# Substitutions in a nanobody directed at a rhodanese domain-containing protein

The target is a rhodanese domain-containing protein: MPITPHDLVVEAKSQIKEVTCDEAMSLLGKRVVLDVREYDEFAAGHLPGAINIPRGVLEFKIGMVPEAAPRDASLLIYCRTSGRAALSAVQLHRLGYGDVVSMSGGFDQWSSEQRPTEKPEPINFE

The starting nanobody, numbered sequentially like the target, is: EVQLVESGGGLVQAGGSLRLFCAASGFTFSEYSIAWLRQAPGKRREWVADINYLGIPNYADSVKDRFTISRDNAKNTVSLQMNSLKPEDTAIYFCARADDLDYGFPYLSESYFAYWGQGTQVTVSS

Computed backbone of the complex, before any changes:
Amino acid sequence: MPITPHDLVVEAKSQIKEVTCDEAMSLLGKRVVLDVREYDEFAAGHLPGAINIPRGVLEFKIGMVPEAAPRDASLLIYCRTSGRAALSAVQLHRLGYGDVVSMSGGFDQWSSEQRPTEKPEPINFE
Amino acid sequence: EVQLVESGGGLVQAGGSLRLFCAASGFTFSEYSIAWLRQAPGKRREWVADINYLGIPNYADSVKDRFTISRDNAKNTVSLQMNSLKPEDTAIYFCARADDLDYGFPYLSESYFAYWGQGTQVTVSS
Repeated sequence: MPITPHDLVVEAKSQIKEVTCDEAMSLLGKRVVLDVREYDEFAAGHLPGAINIPRGVLEFKIGMVPEAAPRDASLLIYCRTSGRAALSAVQLHRLGYGDVVSMSGGFDQWSSEQRPTEKPEPINFE
Repeated sequence: EVQLVESGGGLVQAGGSLRLFCAASGFTFSEYSIAWLRQAPGKRREWVADINYLGIPNYADSVKDRFTISRDNAKNTVSLQMNSLKPEDTAIYFCARADDLDYGFPYLSESYFAYWGQGTQVTVSS
């Protein structure tokens, strides 16, 4: 009997470290923050200082991001809620990242608590 | 077996209010996100709002600030409070569950939802 996407996320969460939004707040500026959502989600608002690497390309592109390329980088990763981030964290451990935390509740919880957010600079068409 | 049953639809004058309910059974309700979608005559079903397993809501721009989604995990229900109703809100309203609501949610088509209620009609007269 095939497992569901929910089952995959539950399995991933048993293998990773999750932090709350309060804990993640205290880690800003101390960790490389990775947003594994799609760009349109990121453009609508993201955590301060976050770098966007969509989950579907994460394993291939993380080595091209100078802040995150070293395997000893300390990472804070998040998505909309928790699924994409949990799956991503499992793969990052397999790639040799030893210090990865995933923010539980994701951007939905972060923004609902009215915590700081940023947006990429818009294209100026004045 | 997963079941979702909508209720609370009816006829209301423009500017009025209506509250919809979705009763869920056959799954661990507290672990899943639930969405409301609607289908106006001659149109595709469109996403209206969702509420994740943490109770955090999201809304389509067209209903933001007028509709409020909430959930009661003790009763396995989701409700949609609809205020300041407009004739454009006339539609059949469905509640739905999908296994992977973590992806791109203003972009979800009805094809991302495997489990649906039969719908409840909302008619807003001018």

All structures and outcomes described here come from computation, and none has been measured.

## CDR3 and the target's C79–R84 segment

The first variant introduces D102→F and Y103→R into the starting nanobody, which serves as the template. Binder D102 lies against target C79, G83 and R84, hydrogen-bonds to T81 and R84, and forms a salt bridge with R84, which binder Y103 also touches. The pair merits attention because it severely impairs predicted binding. No reliable complex emerges, plausibly because phenylalanine cannot replace the carboxylate's bonds and arginine brings positive charge toward target R84.

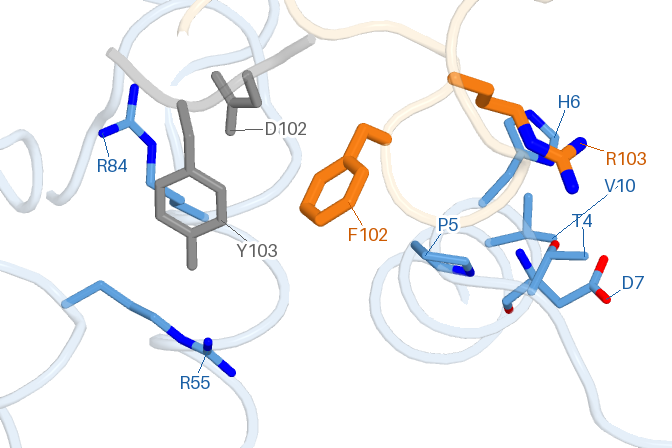
D102→F and Y103→R laid onto the template's pose near target H6, R55 and R84, with old side chains gray, new ones orange and target residues blue. Here and below, any dashes link polar atoms that lie close in one sampled model; the discussion ignores those that don't recur across predictions.

D102→T alters the same aspartate, while F105→G removes a ring with no steady target contact. Judged against the template, the modelled hold is far looser. The binder's placement is uncertain, but a neutral threonine presumably cannot sustain the salt bridge to target R84.

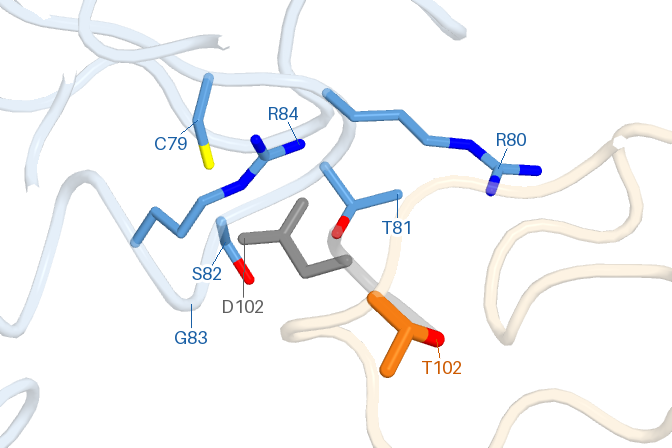
D102→T beside target residues C79 to G83 and R84.

D102→E lengthens the acidic side chain, and Y32→T replaces a CDR1 tyrosine resting on target H6. Relative to the template, this binder shows a loss of predicted affinity. It has no dependable pose, although the smaller penalty suggests that retaining the charge at position 102 helps.

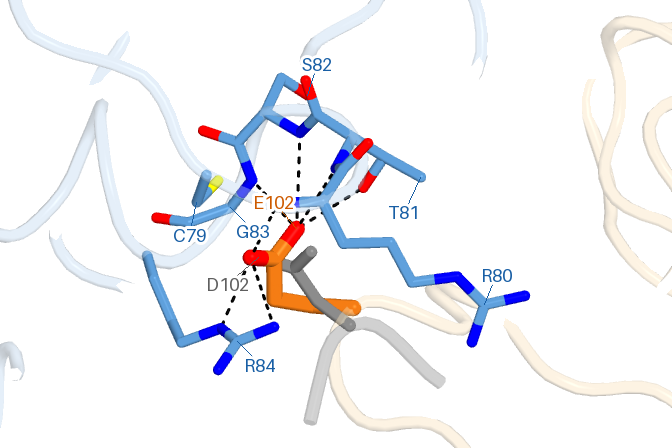
D102→E with the target's C79–R84 segment.

## The CDR3 flank and the CDR1 and CDR2 contacts

F105→G and Y107→L replace two CDR3 aromatics, neither in steady contact with the target. The combination is of interest because it leaves predicted binding about the same, and the template is retained. Binder L107 settles against target E38 and E41, while G105 grazes R80. This tolerance points to D102→T as the likelier cause of the earlier loss involving F105→G.

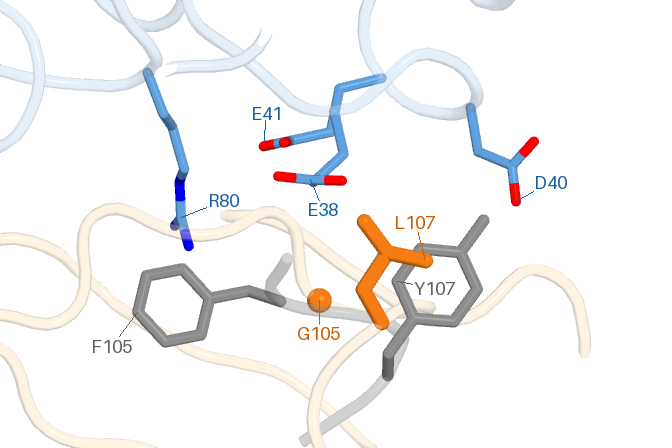
Y107→L and F105→G near target E38, D40, E41 and R80.

In CDR2, N52→Y changes a residue touching target T81, and I56→S one lying across target D108, Q109 and S112. The computed hold is much weaker than the template's. With no trustworthy pose, crowding at position 52 and lost nonpolar contact at 56 both remain possible explanations.

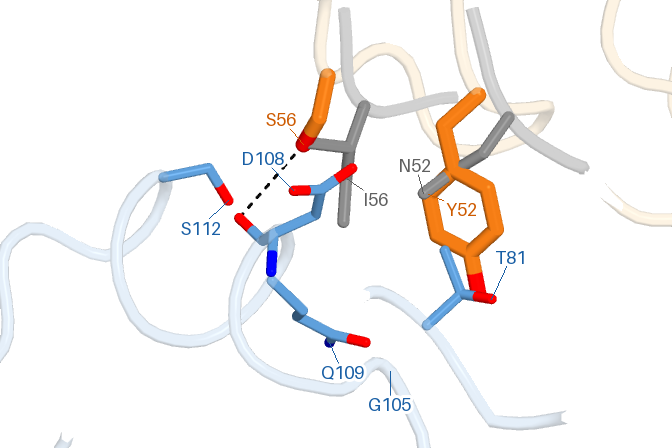
N52→Y and I56→S near target T81, D108, Q109 and S112.

N58→Y replaces a hydrogen-bond partner of target D108, and Y103→D removes the ring beside target R84. Compared with the template, predicted affinity falls steeply. The binding geometry is unresolved; tyrosine may be too bulky at 58, or aspartate too small to cover the arginine.

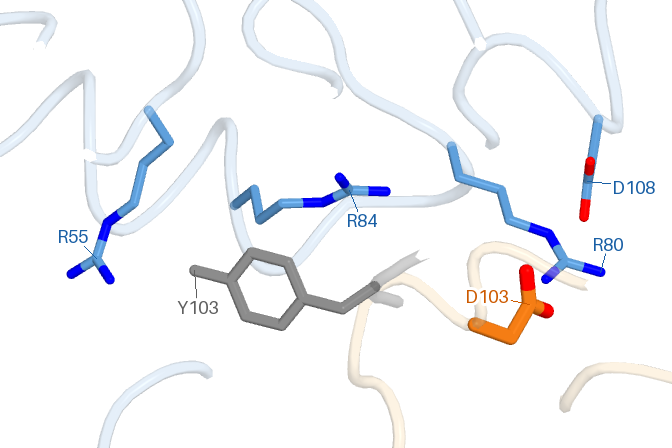
Y103→D laid onto the template's pose, with target R55, R80, R84 and D108.

E31→K reverses a charge at the fringe of target H6, while Y103→F removes the hydroxyl from the ring against target R84. The variant is informative because it impairs predicted binding. No convincing complex is obtained, so the cost could lie with either the charge or the hydroxyl.

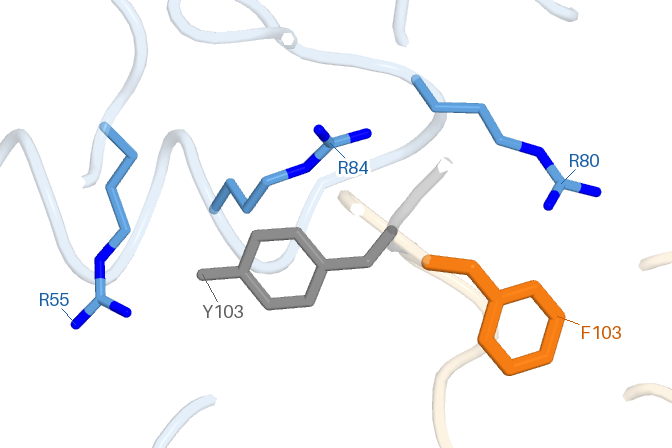
Y103→F among target R55, R80 and R84.

N58→Q extends the amide bonded to target D108, and G104→S adds a side chain where the binder only brushes target E41 and R84. Set against the template, the modelled hold is firmer, and this variant becomes the new template. Binder Q58 keeps the D108 bond, while S104 lies against E41 and hydrogen-bonds to it through both backbone and side chain. Closer engagement of E41 or glutamine's longer reach could account for the gain.

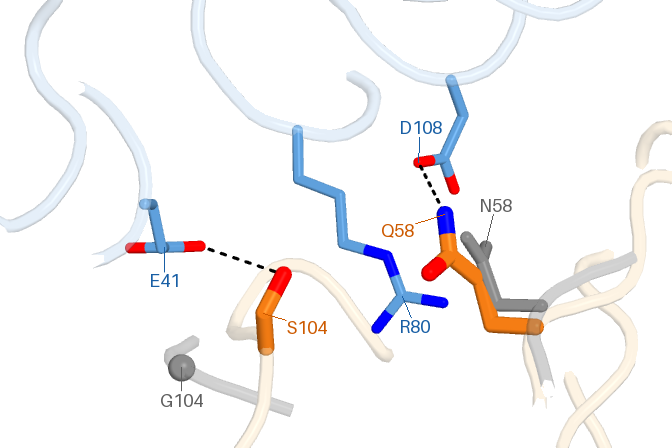
G104→S and N58→Q with target E41, R80 and D108.

Y32→D places an acid at the contact with target H6, and I56→F enlarges the residue facing target D108 and Q109. In comparison to the new template, the binder suffers a large loss of predicted affinity. It cannot be placed with confidence, perhaps because H6 loses its aromatic partner or phenylalanine fits poorly against the target helix.

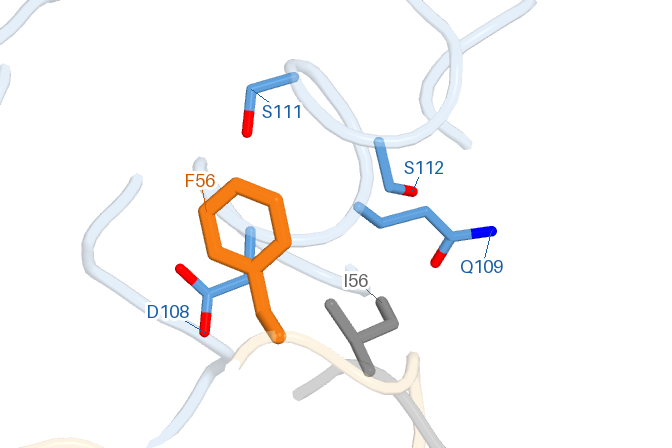
I56→F beside target D108, Q109, S111 and S112.

## CDR3 between the target's acidic patch and arginines

E31→D shortens a residue that skims target H6. It accompanies Y107→N, at a tyrosine that in this template touches target E38 and hydrogen-bonds to D40. The pair deserves notice because it greatly weakens predicted binding. Binder D31 still skims H6, but N107 makes no lasting contact, Y103 leaves target R84, and S104 loses its backbone bond to E41. The large side chain at 107 may therefore help position the surrounding loop.

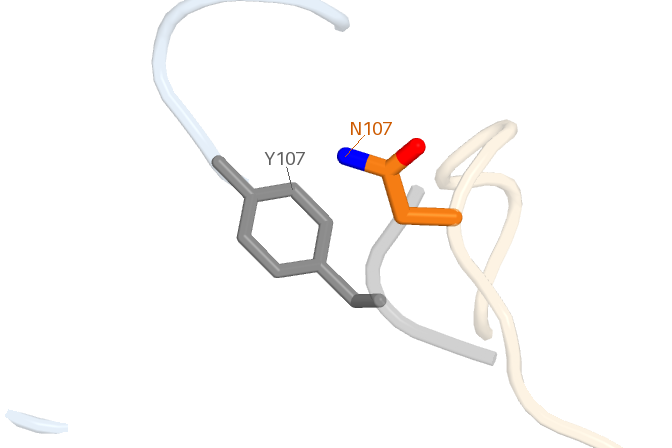
Y107→N with the old binder laid onto the new pose and no target residue near enough to draw.

N52→Y replaces an asparagine that now both touches target T81 and bonds to D108. Y103→W enlarges a residue that contacts target E38 and R84 and bonds to R80 through its backbone. The expected hold is far looser than the template's. No reliable pose results, and since both variants carrying Y52 fare badly, space at that position may be limited.

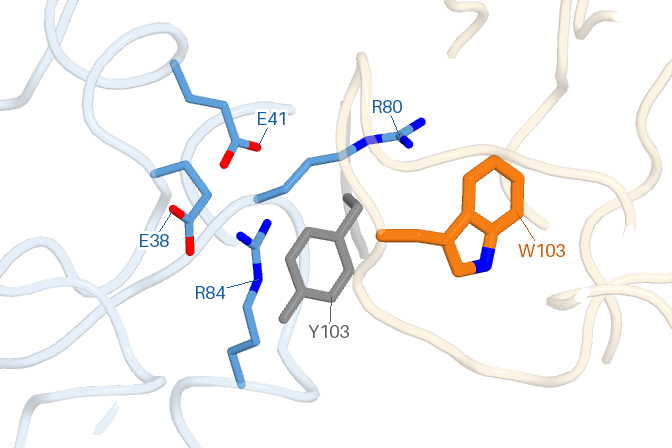
Y103→W near target E38, E41, R80 and R84.

Y103→G strips away that same ring, and S104→R replaces the serine bonded to target E41. Relative to the template, computed affinity drops sharply. Binder G103 keeps the backbone bond to target R80, and R104 contacts D40 and E41, forming a salt bridge with D40. Binder D102 gains contact with R80, while Y107 loses E38. The new salt bridge apparently cannot offset the lost aromatic packing.

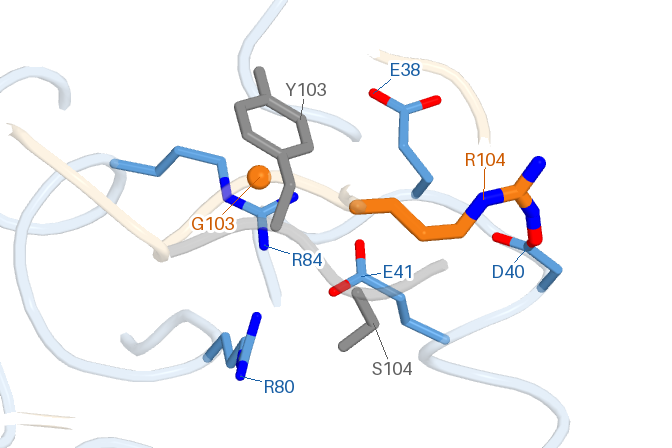
S104→R and Y103→G with target E38, D40, E41, R80 and R84.

D102→S removes the carboxylate from a residue now bonded to the target backbone from R80 through R84, and Y103→Q replaces the ring against target E38 and R84. The variant is instructive because it badly impairs predicted binding. Its pose is uncertain, but serine probably lacks the charge and reach this target loop requires.

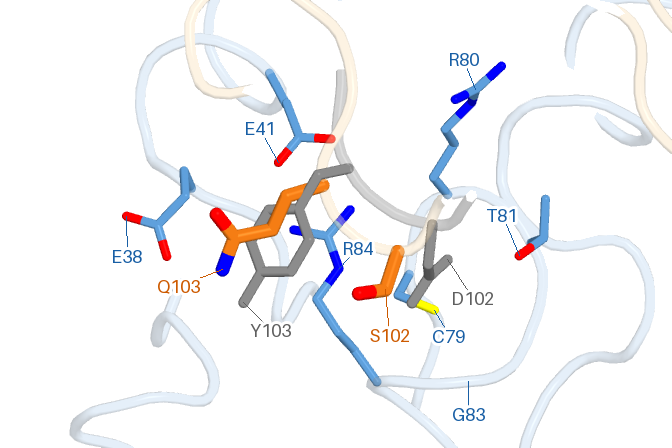
D102→S and Y103→Q near target E38, C79, R80, T81 and R84.

Y32→A truncates the residue against target H6, while S104→R again replaces the partner of target E41. Judged against the template, the modelled grip is much looser. No credible complex is available to explain this, although every variant lacking Y32 declines, consistent with a useful ring contact at H6.

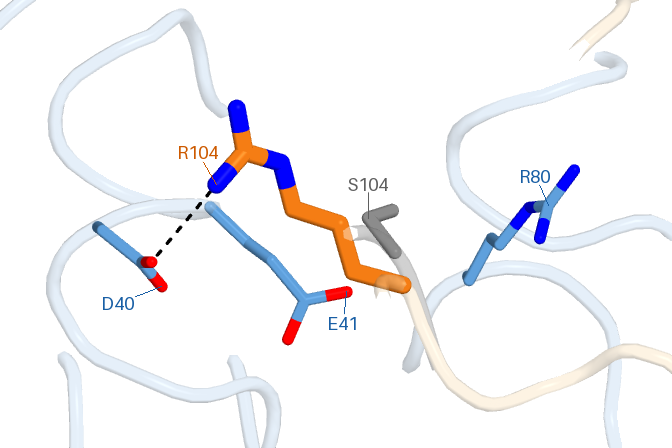
S104→R beside target D40, E41 and R80.

L101→Q puts a polar residue where leucine lightly meets target R80 and T81, and Y103→D removes the ring from target E38 and R84. Compared with the template, the binder shows a large loss of expected affinity. Its position is unresolved, but aspartate at 103 would plausibly sacrifice packing and repel E38.

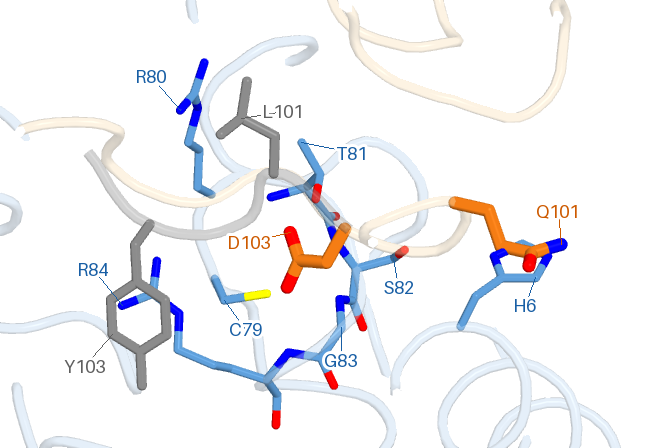
Y103→D and L101→Q laid onto the template's pose, with target H6 and C79–R84.

S104→G removes the hydroxyl bonded to target E41, and F105→Y adds one to a ring without steady target contact. The pair merits attention because it improves predicted binding, and both substitutions are kept. Binder G104 retains the backbone bond to E41, which Y105 only grazes. Elsewhere, binder Y53 gains a hydrogen bond to target K13 and Q58 rests against D108, although binder N52 loses its bond to D108 and D50 sits near that like charge. The serine side chain thus seems dispensable. Local contacts do not explain the gain, which may reflect a small shift across the interface.

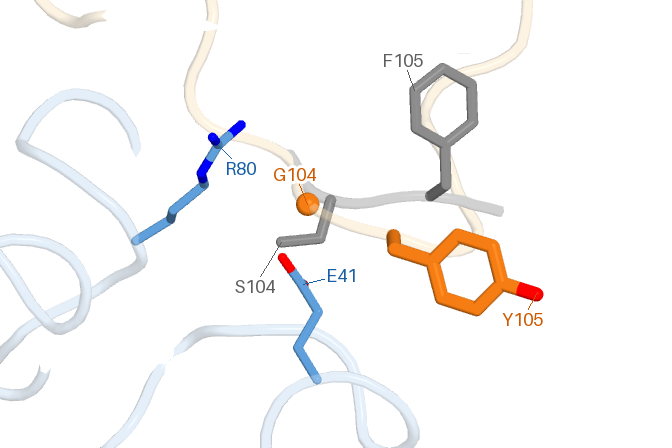
S104→G and F105→Y near target E41 and R80.

## The interface as a whole

The best design overall is: EVQLVESGGGLVQAGGSLRLFCAASGFTFSEYSIAWLRQAPGKRREWVADINYLGIPQYADSVKDRFTISRDNAKNTVSLQMNSLKPEDTAIYFCARADDLDYGYPYLSESYFAYWGQGTQVTVSS

It differs from the start by N58→Q and F105→Y, position 104 having returned to glycine. Its predicted binding is far better than that of the starting nanobody, and its interface is modelled with moderate confidence.

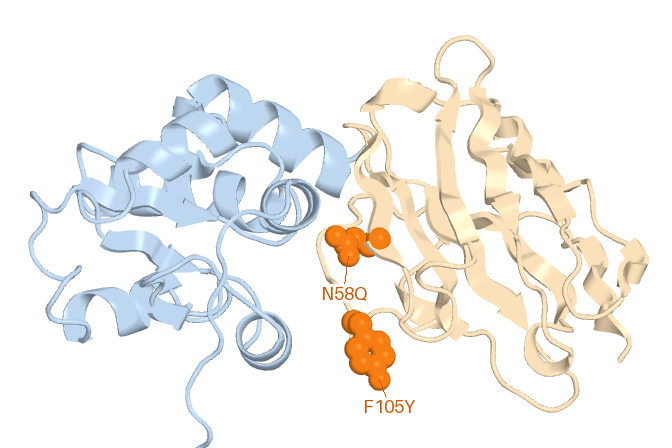
The whole final complex, with the target pale blue, the binder pale orange and side chains that differ from the start as orange spheres.

Because the substitutions come in pairs, preferences at single positions remain inferences. The predictions favor aspartate at binder position 102, where a short carboxylate can engage both the target's R80–R84 backbone and the charge of R84. Beside it they favor tyrosine at 103, against target E38 and R84, and a small residue at 104 whose backbone reaches E41. Tyrosine is accommodated at 105, and a large side chain at 107 covers the acidic patch of target E38, D40 and E41.

Around this core, the favored binder keeps Y32 on target H6, a compact N52 on T81, and I56 and Q58 against D108. Binder D50, paired with target R80, and Y53, bonded to K13 and S82, also contribute contacts, though neither is varied. The predictions disfavor variants that replace D102, Y103 or Y32, place tyrosine at 52 or 58, exchange I56 for serine or phenylalanine, or introduce arginine at 104 or asparagine at 107.